The binder covers a mostly helical surface of the transcription antitermination protein NusB from Synergistaceae. Aromatic and leucine side chains fill the middle of this surface, while charged residues and short loops, one bearing a proline, line its edges. The binder is a 93-residue minibinder that lays its second and fourth helices across the site.

Target sequence: MTRELPKKRRRARELALQLGYLMDMRQELGINEVLGSLPLDEEDPEVRDYAVALTSGLYRERQRLEGILRERLVGWRPERMVAVDRVAIRLAILEGYLERLVPFPVAISEAVELAKLFGTEDSGRFVNGVLGRIFKDLEDVNEESHPS

Starting binder: MTKAERLVIELAEEDFEESTGKTAQNLYNLRELFAFLALILGPEDFIEFAEYFRENKDKPVYNLSDADDRAALMRKRFQLMLRFQREKAAAEQ

Predicted complex (target, then binder):
């Protein structure tokens, strides 16, 4: 059979997007309420564990993610952004930059696919443009900070 | 039980039976799915969404023993909720 880890991670990102959307809409909820809102224990264990890791990371790092976005995007106005798009963007920065779970191109392409799946007709292009700019800037900072 | 809580159960039973062609015997995934959507929307918007759902849901048959079909059902219901929110926001302008 073909390898199933990329398919499992894709399902896990989809669950994390849904749970991240809940977090975005109901900011008063704690992490246990968010994780308990979908039947994650009925998923394949690898899907469940990755979805929990991504969702917990979005919650834990929410202030740091906001800081990165405000610093790196001139005119970052999350209230003016499609909600699916801002959740997908946060997920990519978490997965690719903060947690280093996948290379930047994978983090970008997976977030673009989530934006296409759940966003508006313009969401894929918007998310791609934003993440391309952010990750290029983050990559340049890393080269300057760690020149060896 | 609130009206929204009762509708979560009703929609889950209806969606299970219409989506599978079977009488509902175990609805845990679908009840949790609709409760999740109600948590996102809040009770008043979920009541309105229940009517929208009944008028707009797709009708393919799903095999809920299959993980891909379960994922597809959950995806489609979340997509329909997002469409409802966008249409509601547009109508209120």
């Amino acid at each position: 059979m073909t390898r199933e880890l990329p398919k499992k991670r894709r399902r896990a990102r989809e669950l994390a997007l849904q749970l991240g959307y809940l977090m975005d809409m109901r900011q008063e909820l704690g992490i246990n309420e968010v994780l308990g809102s979908l039947p994650l224990d009925e998923e394949d264990p690898e899907v469940r564990d990755y979805a929990v890791a991504l969702t917990s990371g979005l919650y834990r790092e929410r202030q740091r993610l906001e800081g990165i976005l405000r610093e790196r995007l001139v005119g970052w106005r999350p209230e003016r952004m499609v909600a699916v798009d801002r959740v997908a963007i946060r997920l990519a920065i978490l997965e690719g930059y903060l947690e280093r779970l996948v290379p930047f191109p994978v983090a970008i392409s997976e977030a673009v696919e989530l934006a296409k799946l759940f966003g508006t007709e313009d969401s894929g292009r918007f998310v791609n443009g934003v993440l391309g700019r952010i990750f290029k800037d983050l990559e340049d900072v890393n080269e300057e900070s760690h020149p060896s | 039980m609130t009206k929204a809580e009762r509708l979560v159960i009703e929609l889950a039973e209806e969606d299970f039976e219409e989506s599978t062609g079977k009488t509902a015997q175990n609805l845990y995934n679908l009840r949790e799915l609709f409760a999740f959507l109600a948590l996102i929307l809040g009770p008043e918007d979920f009541i309105e969404f229940a009517e929208y759902f009944r008028e707009n849901k797709d009708k393919p048959v799903y095999n809920l023993s299959d993980a891909d079909d379960r994922a597809a059902l959950m995806r489609k219901r979340f997509q329909l909720m997002l469409r409802f929110q966008r249409e509601k926001a547009a109508a209120e302008q």

All structures and changes in binding described here come from computation, and none has been measured. Each mutant is made from the running best, initially the starting binder, and compared with it.

## Mutant 1: E32Q

Binder E32, on helix 2, rests against P39 in a target loop. Replacing its carboxylate with an amide leaves predicted binding essentially unchanged. Q32 touches target L38 and P39 and forms hydrogen bonds to the backbone of target G36 and L38. These bonds may only repay the cost of taking the amide out of water. The mutation is not kept.

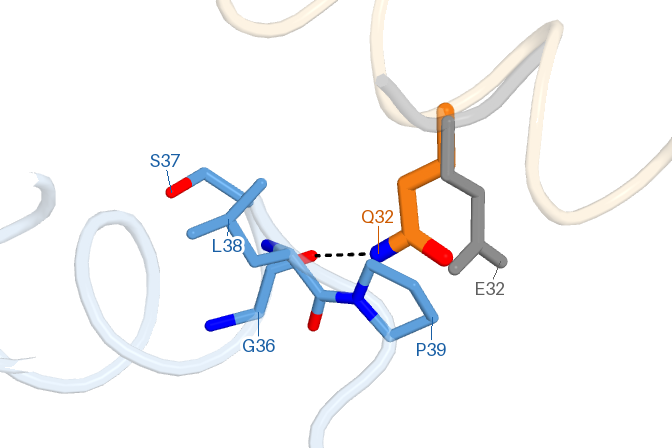
E32Q, with the old side chain in gray, the new one in orange, and target G36, S37, L38 and P39 in blue. In every panel, a dashed line is a polar contact in that particular model; a bond that most other predictions lack is treated as absent in the text.

## Mutant 2: F78V

On helix 4, binder F78 sits among target L17, Q18, Y21 and F118. A small, branched valine in its place is predicted to weaken binding greatly. The mutant cannot be placed reliably on the target, so its contacts are unknown. Valine probably leaves much of the ring's space empty, and F78 stays.

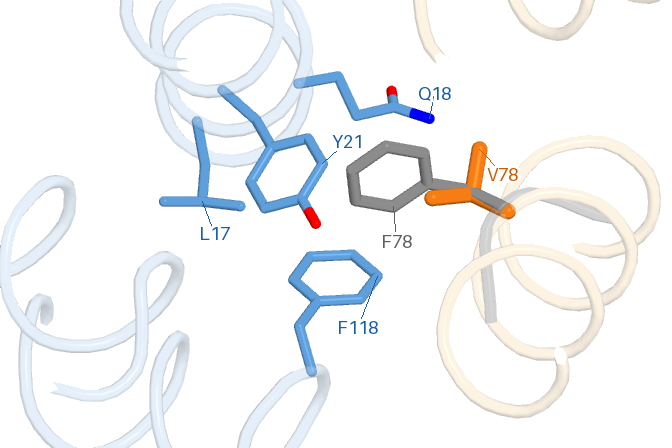
F78V laid onto the earlier design's pose, with target L17, Q18, Y21 and F118.

## Mutant 3: R75L

Binder R75, on helix 4, forms a salt bridge with target E14 and lies against that residue, L117 and F118, close to the target's positively charged R11. With leucine here, the design ranks about the same. L75 still touches target E14, L117 and F118, while elsewhere binder Q25 gains a hydrogen bond to target E42 and binder R70 a salt bridge to target E43. Losing an attraction and a repulsion together may roughly cancel out. The starting binder remains the running best.

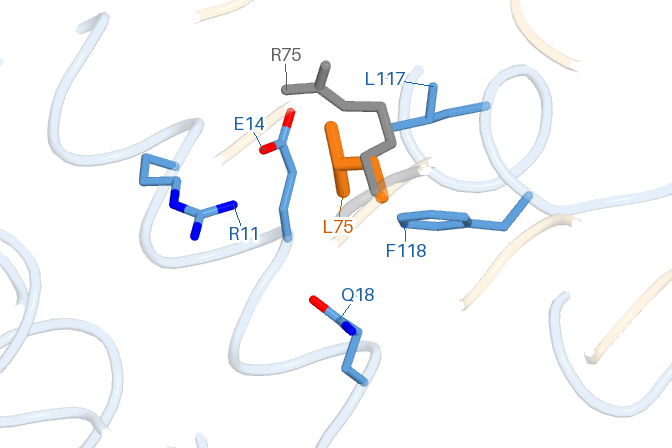
R75L beside target R11, E14, Q18, L117 and F118.

## Mutant 4: L82F

Binder L82, a helical turn beyond F78, fits against target Y21, V84 and F118. Predicted binding is reduced when it becomes phenylalanine. The ring reaches the same target residues, but binder R75 no longer packs against target E14, and binder R86 loses its hydrogen bond to the backbone of target F118. New contacts from binder Y28 to target E42 and binder F36 to target L19 do not appear to compensate. The larger side chain may nudge helix 4 out of position, and the mutation is dropped.

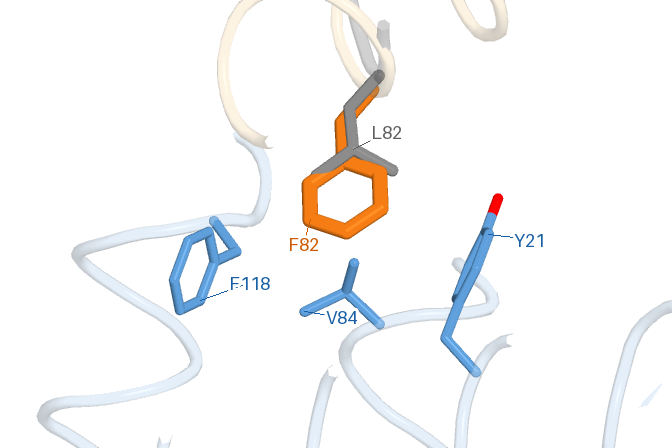
L82F with target Y21, V84 and F118.

## Mutant 5: E32M

Binder E32, the glutamate lying against target P39, now becomes methionine. This mutant is predicted to bind more tightly. M32 contacts both L38 and P39 of the target, and nearby binder N29 settles against target P39 and E42. Glutamine reaches L38 and P39 too without any benefit, which suggests that this patch favors a nonpolar side chain and that removing the charge is not enough. E32M is carried forward in the new running best.

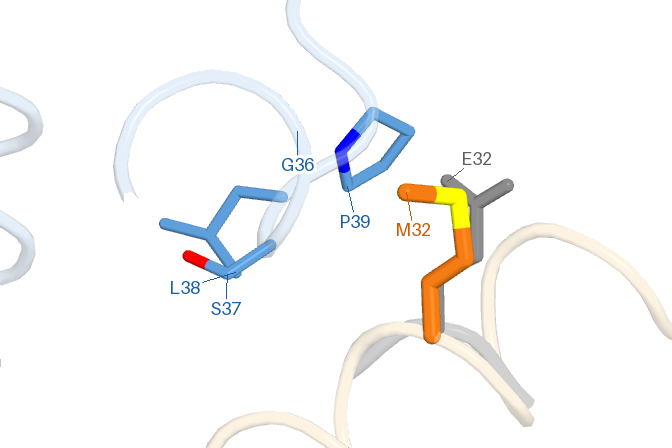
E32M next to target G36, S37, L38 and P39.

## Mutant 6: L82Y

Tyrosine replaces binder L82, whose neighbors are target Y21, V84 and F118. The design ranks far lower than the running best. The binder adopts a different pose, in which Y82 hydrogen-bonds to the backbone of target F118 and lies against target G119 and T120. A likely reading is that the original site accommodates a ring poorly, as with phenylalanine, and that a hydroxyl needing a partner adds to the difficulty. L82 is retained.

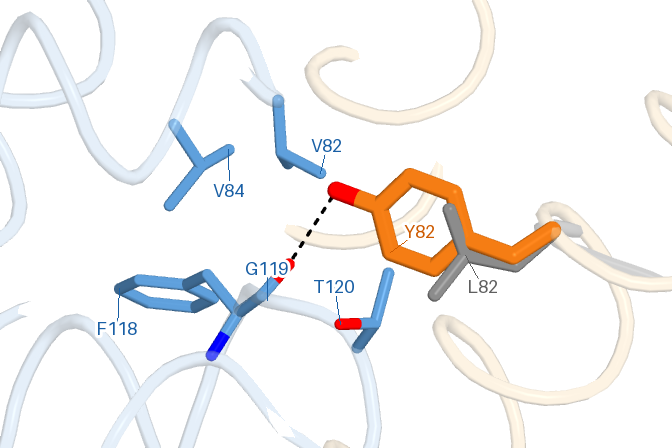
L82Y, with the old binder laid onto the new pose, near target V82, V84, F118, G119 and T120.

## Mutant 7: F78L

This mutation exchanges the ring of binder F78, which contacts target L17, Q18, Y21 and F118, for leucine. Predicted binding is sharply reduced, and no dependable model of the complex emerges. Leucine is hydrophobic and longer than valine, so nonpolar character alone seems insufficient. The site probably needs the size and flat shape of the ring, and the running best keeps it.

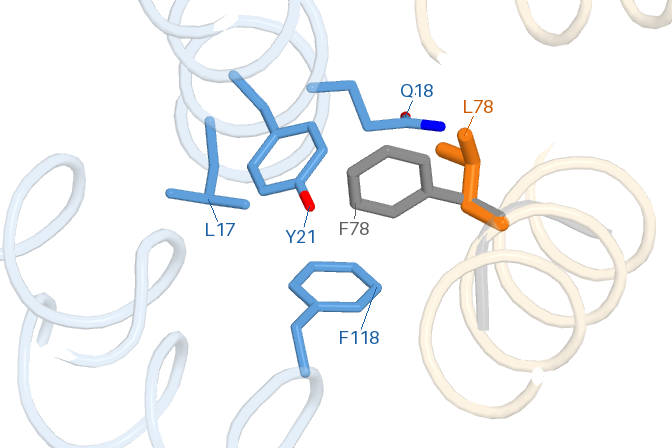
F78L superimposed on the earlier design's pose, among target L17, Q18, Y21 and F118.

## Mutant 8: L82I

Isoleucine keeps the volume of binder L82, which touches target Y21, V84 and F118, but branches closer to the backbone. The ranking hardly moves. I82 contacts only target Y21, and the hydrogen bond from binder R86 to the backbone of target F118 disappears. The position seems to tolerate a reshaped aliphatic side chain better than a larger aromatic one, and losing the R86 bond is unlikely by itself to explain the L82F result. The mutation is not adopted.

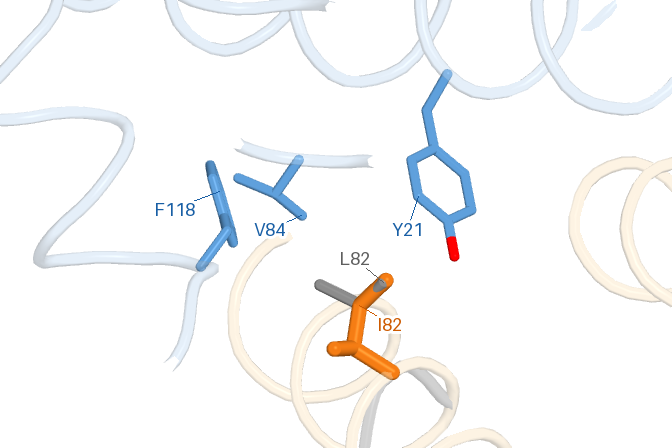
L82I alongside target Y21, V84 and F118.

## Mutant 9: R75L with M32 present

Leucine again replaces binder R75, the salt-bridge partner of target E14 and a neighbor of target R11, L117 and F118, this time in the design carrying E32M. Predicted binding is about unchanged. L75 touches target E14 and F118, and binder Q25 both packs against and hydrogen-bonds to target E42. Meanwhile binder D68 loses its salt bridge to target K7, and binder A71 leaves target R11. The gains and losses may offset each other. R75 stays in the running best.

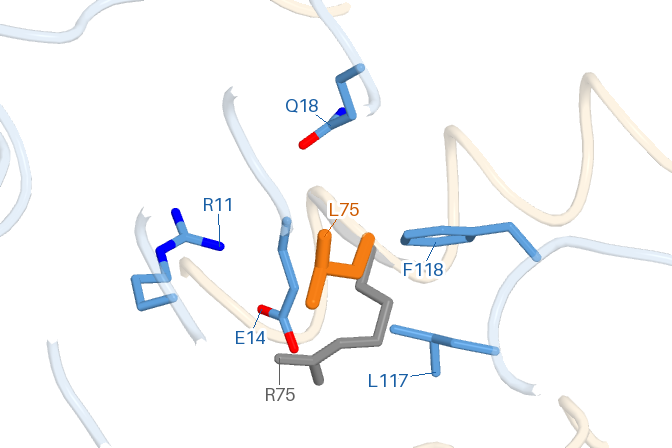
R75L with target R11, E14, Q18, L117 and F118 around it.

## Mutant 10: F78Q

Binder F78 becomes glutamine, offering a polar amide to the site formed by target L17, Q18, Y21 and F118. The mutant is predicted to bind far more weakly and is set aside. As with valine and leucine, its position on the target is too uncertain to interpret. Polar and nonpolar replacements fare alike, which points to loss of the aromatic ring as the shared cause.

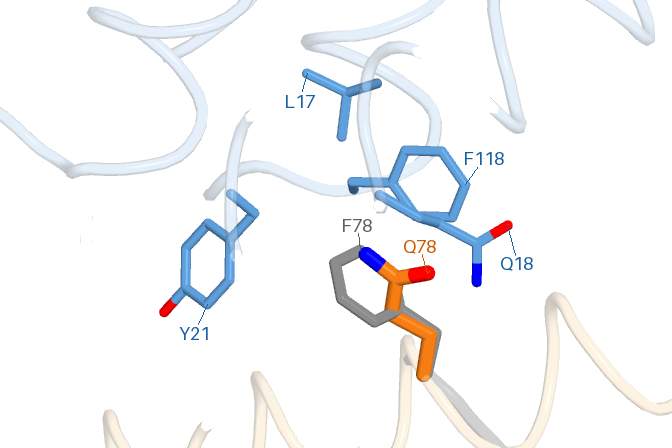
F78Q placed on the earlier design's pose, with target L17, Q18, Y21 and F118.

## Mutant 11: N29L

In the running best, binder N29 lies on helix 2 against target P39 and E42. Changing it to leucine is predicted to strengthen binding. Binder L29 rests on target P39 alone, while binder Q25 takes over target E42 with packing and a hydrogen bond. Those Q25 contacts also appear in mutant 9 without a net gain, so the likelier explanation is a better nonpolar match to the proline ring, perhaps helped by leucine's greater preference for helices. N29L joins E32M in the running best.

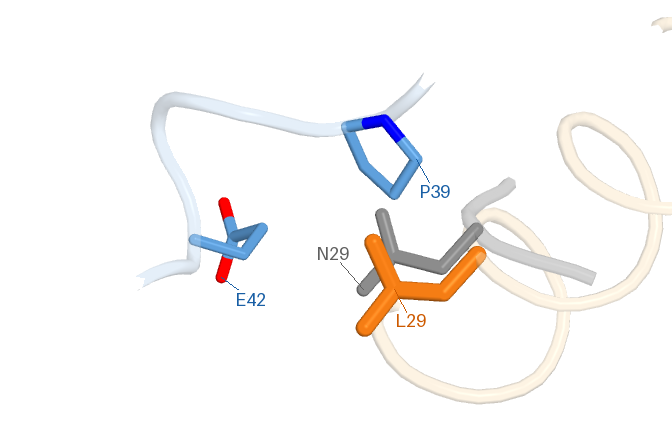
N29L beside target P39 and E42.

## Mutant 12: L41E

At the end of helix 2, binder L41 uses its backbone to hydrogen-bond with target R26. Glutamate here ranks much lower. E41 makes no lasting contact with the target, and packing is lost between binder Q25 and target E42, binder L39 and target L29, and binder F78 and target L17. Binder Y28 and M74 newly touch target P39.

Glutamate has the same backbone atoms as leucine, so the effect is probably indirect. The leucine side chain may hold the helix end in the shape that target R26 recognizes. L41 is kept.

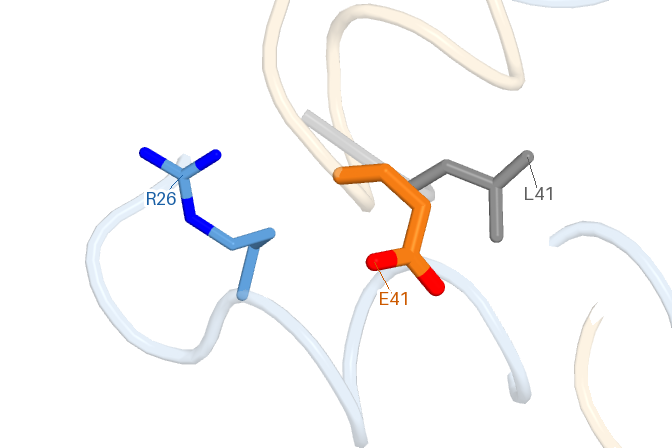
L41E near target R26.

## Mutant 13: G42Q

Binder G42, in the loop just after helix 2, only grazes target R26. Introducing glutamine makes no appreciable difference to predicted binding. Q42 does lie against target R26, but contact between flexible polar side chains at the edge of an interface is probably worth little. The running best is unchanged.

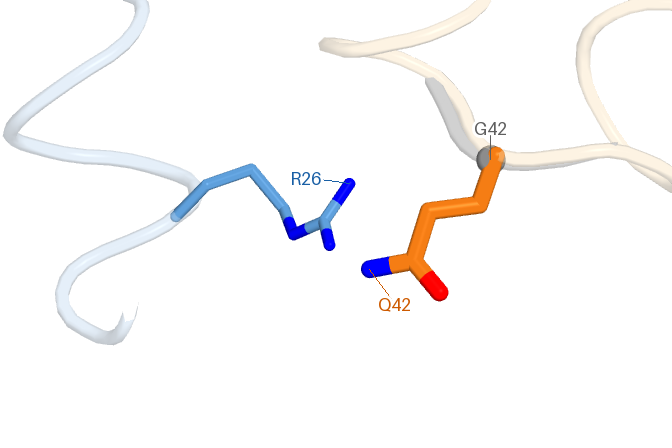
G42Q with target R26.

## Mutant 14: R75K

Lysine preserves the positive charge of binder R75, which pairs with target E14 and sits by target R11, L117 and F118. This mutant ranks about level with the running best and is not carried forward. K75 touches target L117 and F118 but no longer engages E14, and binder M81 loses contact with target Y21. Taken with the leucine mutants, this suggests that the salt bridge adds little net benefit and that several side chains can supply the packing against target F118.

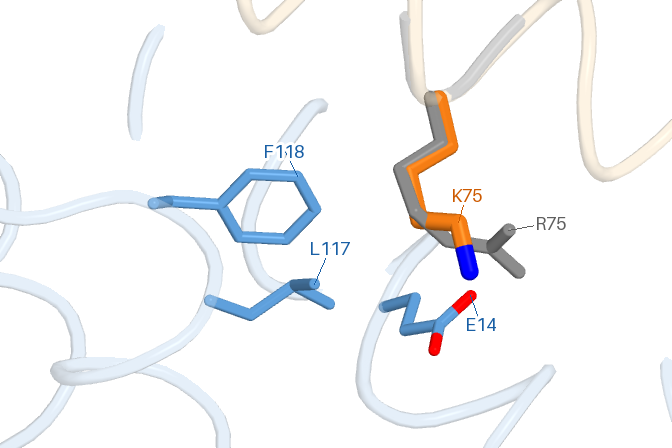
R75K next to target E14, L117 and F118.

## Mutant 15: D68V

Binder D68, on helix 4, forms a salt bridge with target K7. With valine in its place, predicted binding is greatly reduced. V68 finds no stable partner on the target. Binder Q25 stops packing against target E42, and binder R75 moves away from target R11 and loses its packing against E14.

The missing salt bridge may contribute, but mutant 9 also loses it at no overall cost, so the contacts do not fully explain the drop. Valine, which is branched next to the backbone, may also disturb this part of the helix. D68 remains.

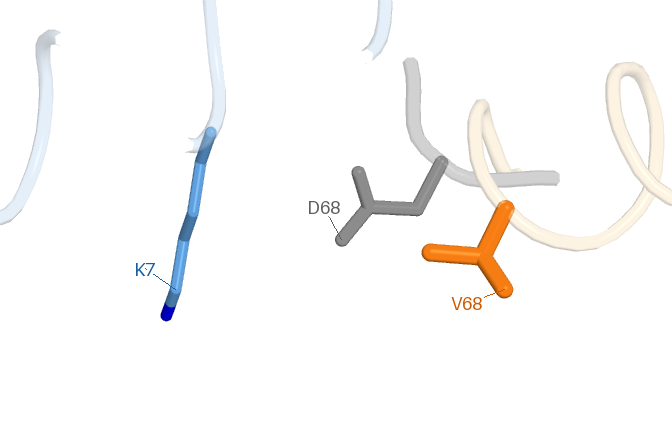
D68V and target K7.

## Mutant 16: G42A

Alanine adds a methyl group to binder G42, the loop residue in marginal contact with target R26. Predicted binding is effectively unchanged. A42 likewise just brushes that arginine, so there appears to be room for a small side chain but little for it to do. The glycine is retained.

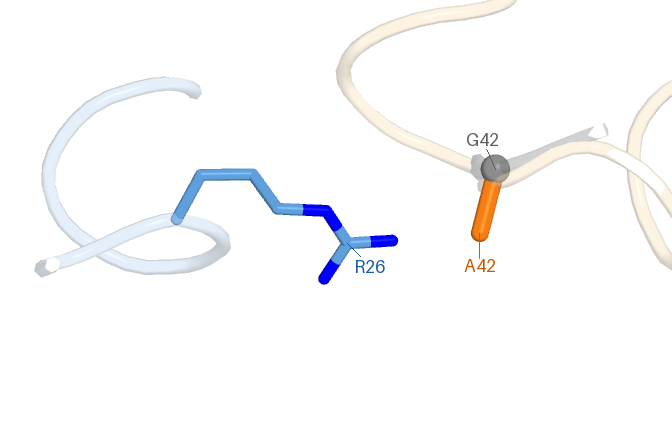
G42A beside target R26.

## Mutant 17: G42D

Aspartate puts a negative charge at binder G42, on the fringe of target R26. The mutant is predicted to bind more weakly and is not kept. D42 forms neither a salt bridge nor any other persistent target contact, while binder I40 parts from target M25 and binder M81 from target Y21. Since alanine and glutamine are tolerated, loss of glycine's flexibility is an unlikely cause. A short, charged side chain may instead unsettle the end of helix 2, where negative charge opposes the helix dipole.

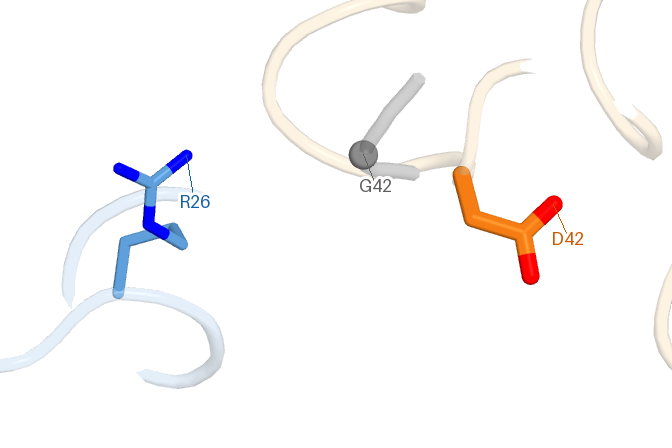
G42D close to target R26.

## The resulting design and what the target favors

The best design overall carries E32M and N29L. It ranks far higher than the starting binder, and its interface is predicted with confidence.

Final binder: MTKAERLVIELAEEDFEESTGKTAQNLYLLRMLFAFLALILGPEDFIEFAEYFRENKDKPVYNLSDADDRAALMRKRFQLMLRFQREKAAAEQ

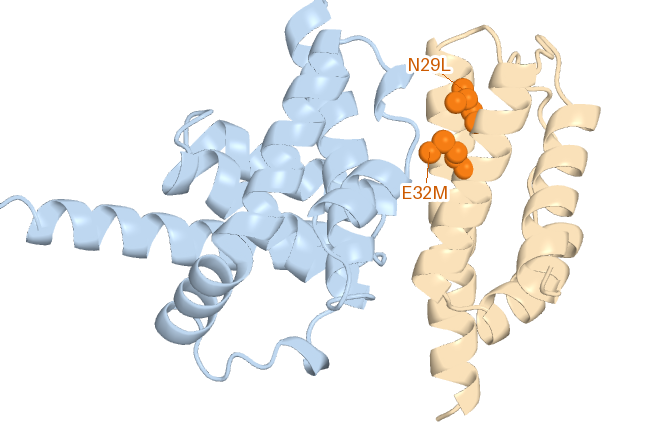
The final complex, with the target in pale blue, the binder in pale orange, and the side chains changed by N29L and E32M as orange spheres.

On binder helix 4, the predictions favor phenylalanine at 78, set among target L17, Q18, Y21 and F118, and a medium-sized aliphatic residue, leucine or isoleucine, at 82. Binder position 75 accepts arginine, lysine or leucine, all of which reach target F118. On helix 2, they favor nonpolar side chains over the target's L38 and P39 loop, with leucine at binder position 29 and methionine at 32. Binder F36, L39 and I40 cover the area around target L22, and binder Q79, Q85 and R86 add hydrogen bonds, although no mutant tests these positions.

The predictions also favor keeping binder D68 opposite target K7, and binder L41 where the backbone at the end of helix 2 meets target R26. They argue against smaller, nonaromatic residues at binder position 78, aromatic rings at 82, valine at 68, and acidic residues at 41 or 42, where the nearby target arginine does not become a salt-bridge partner.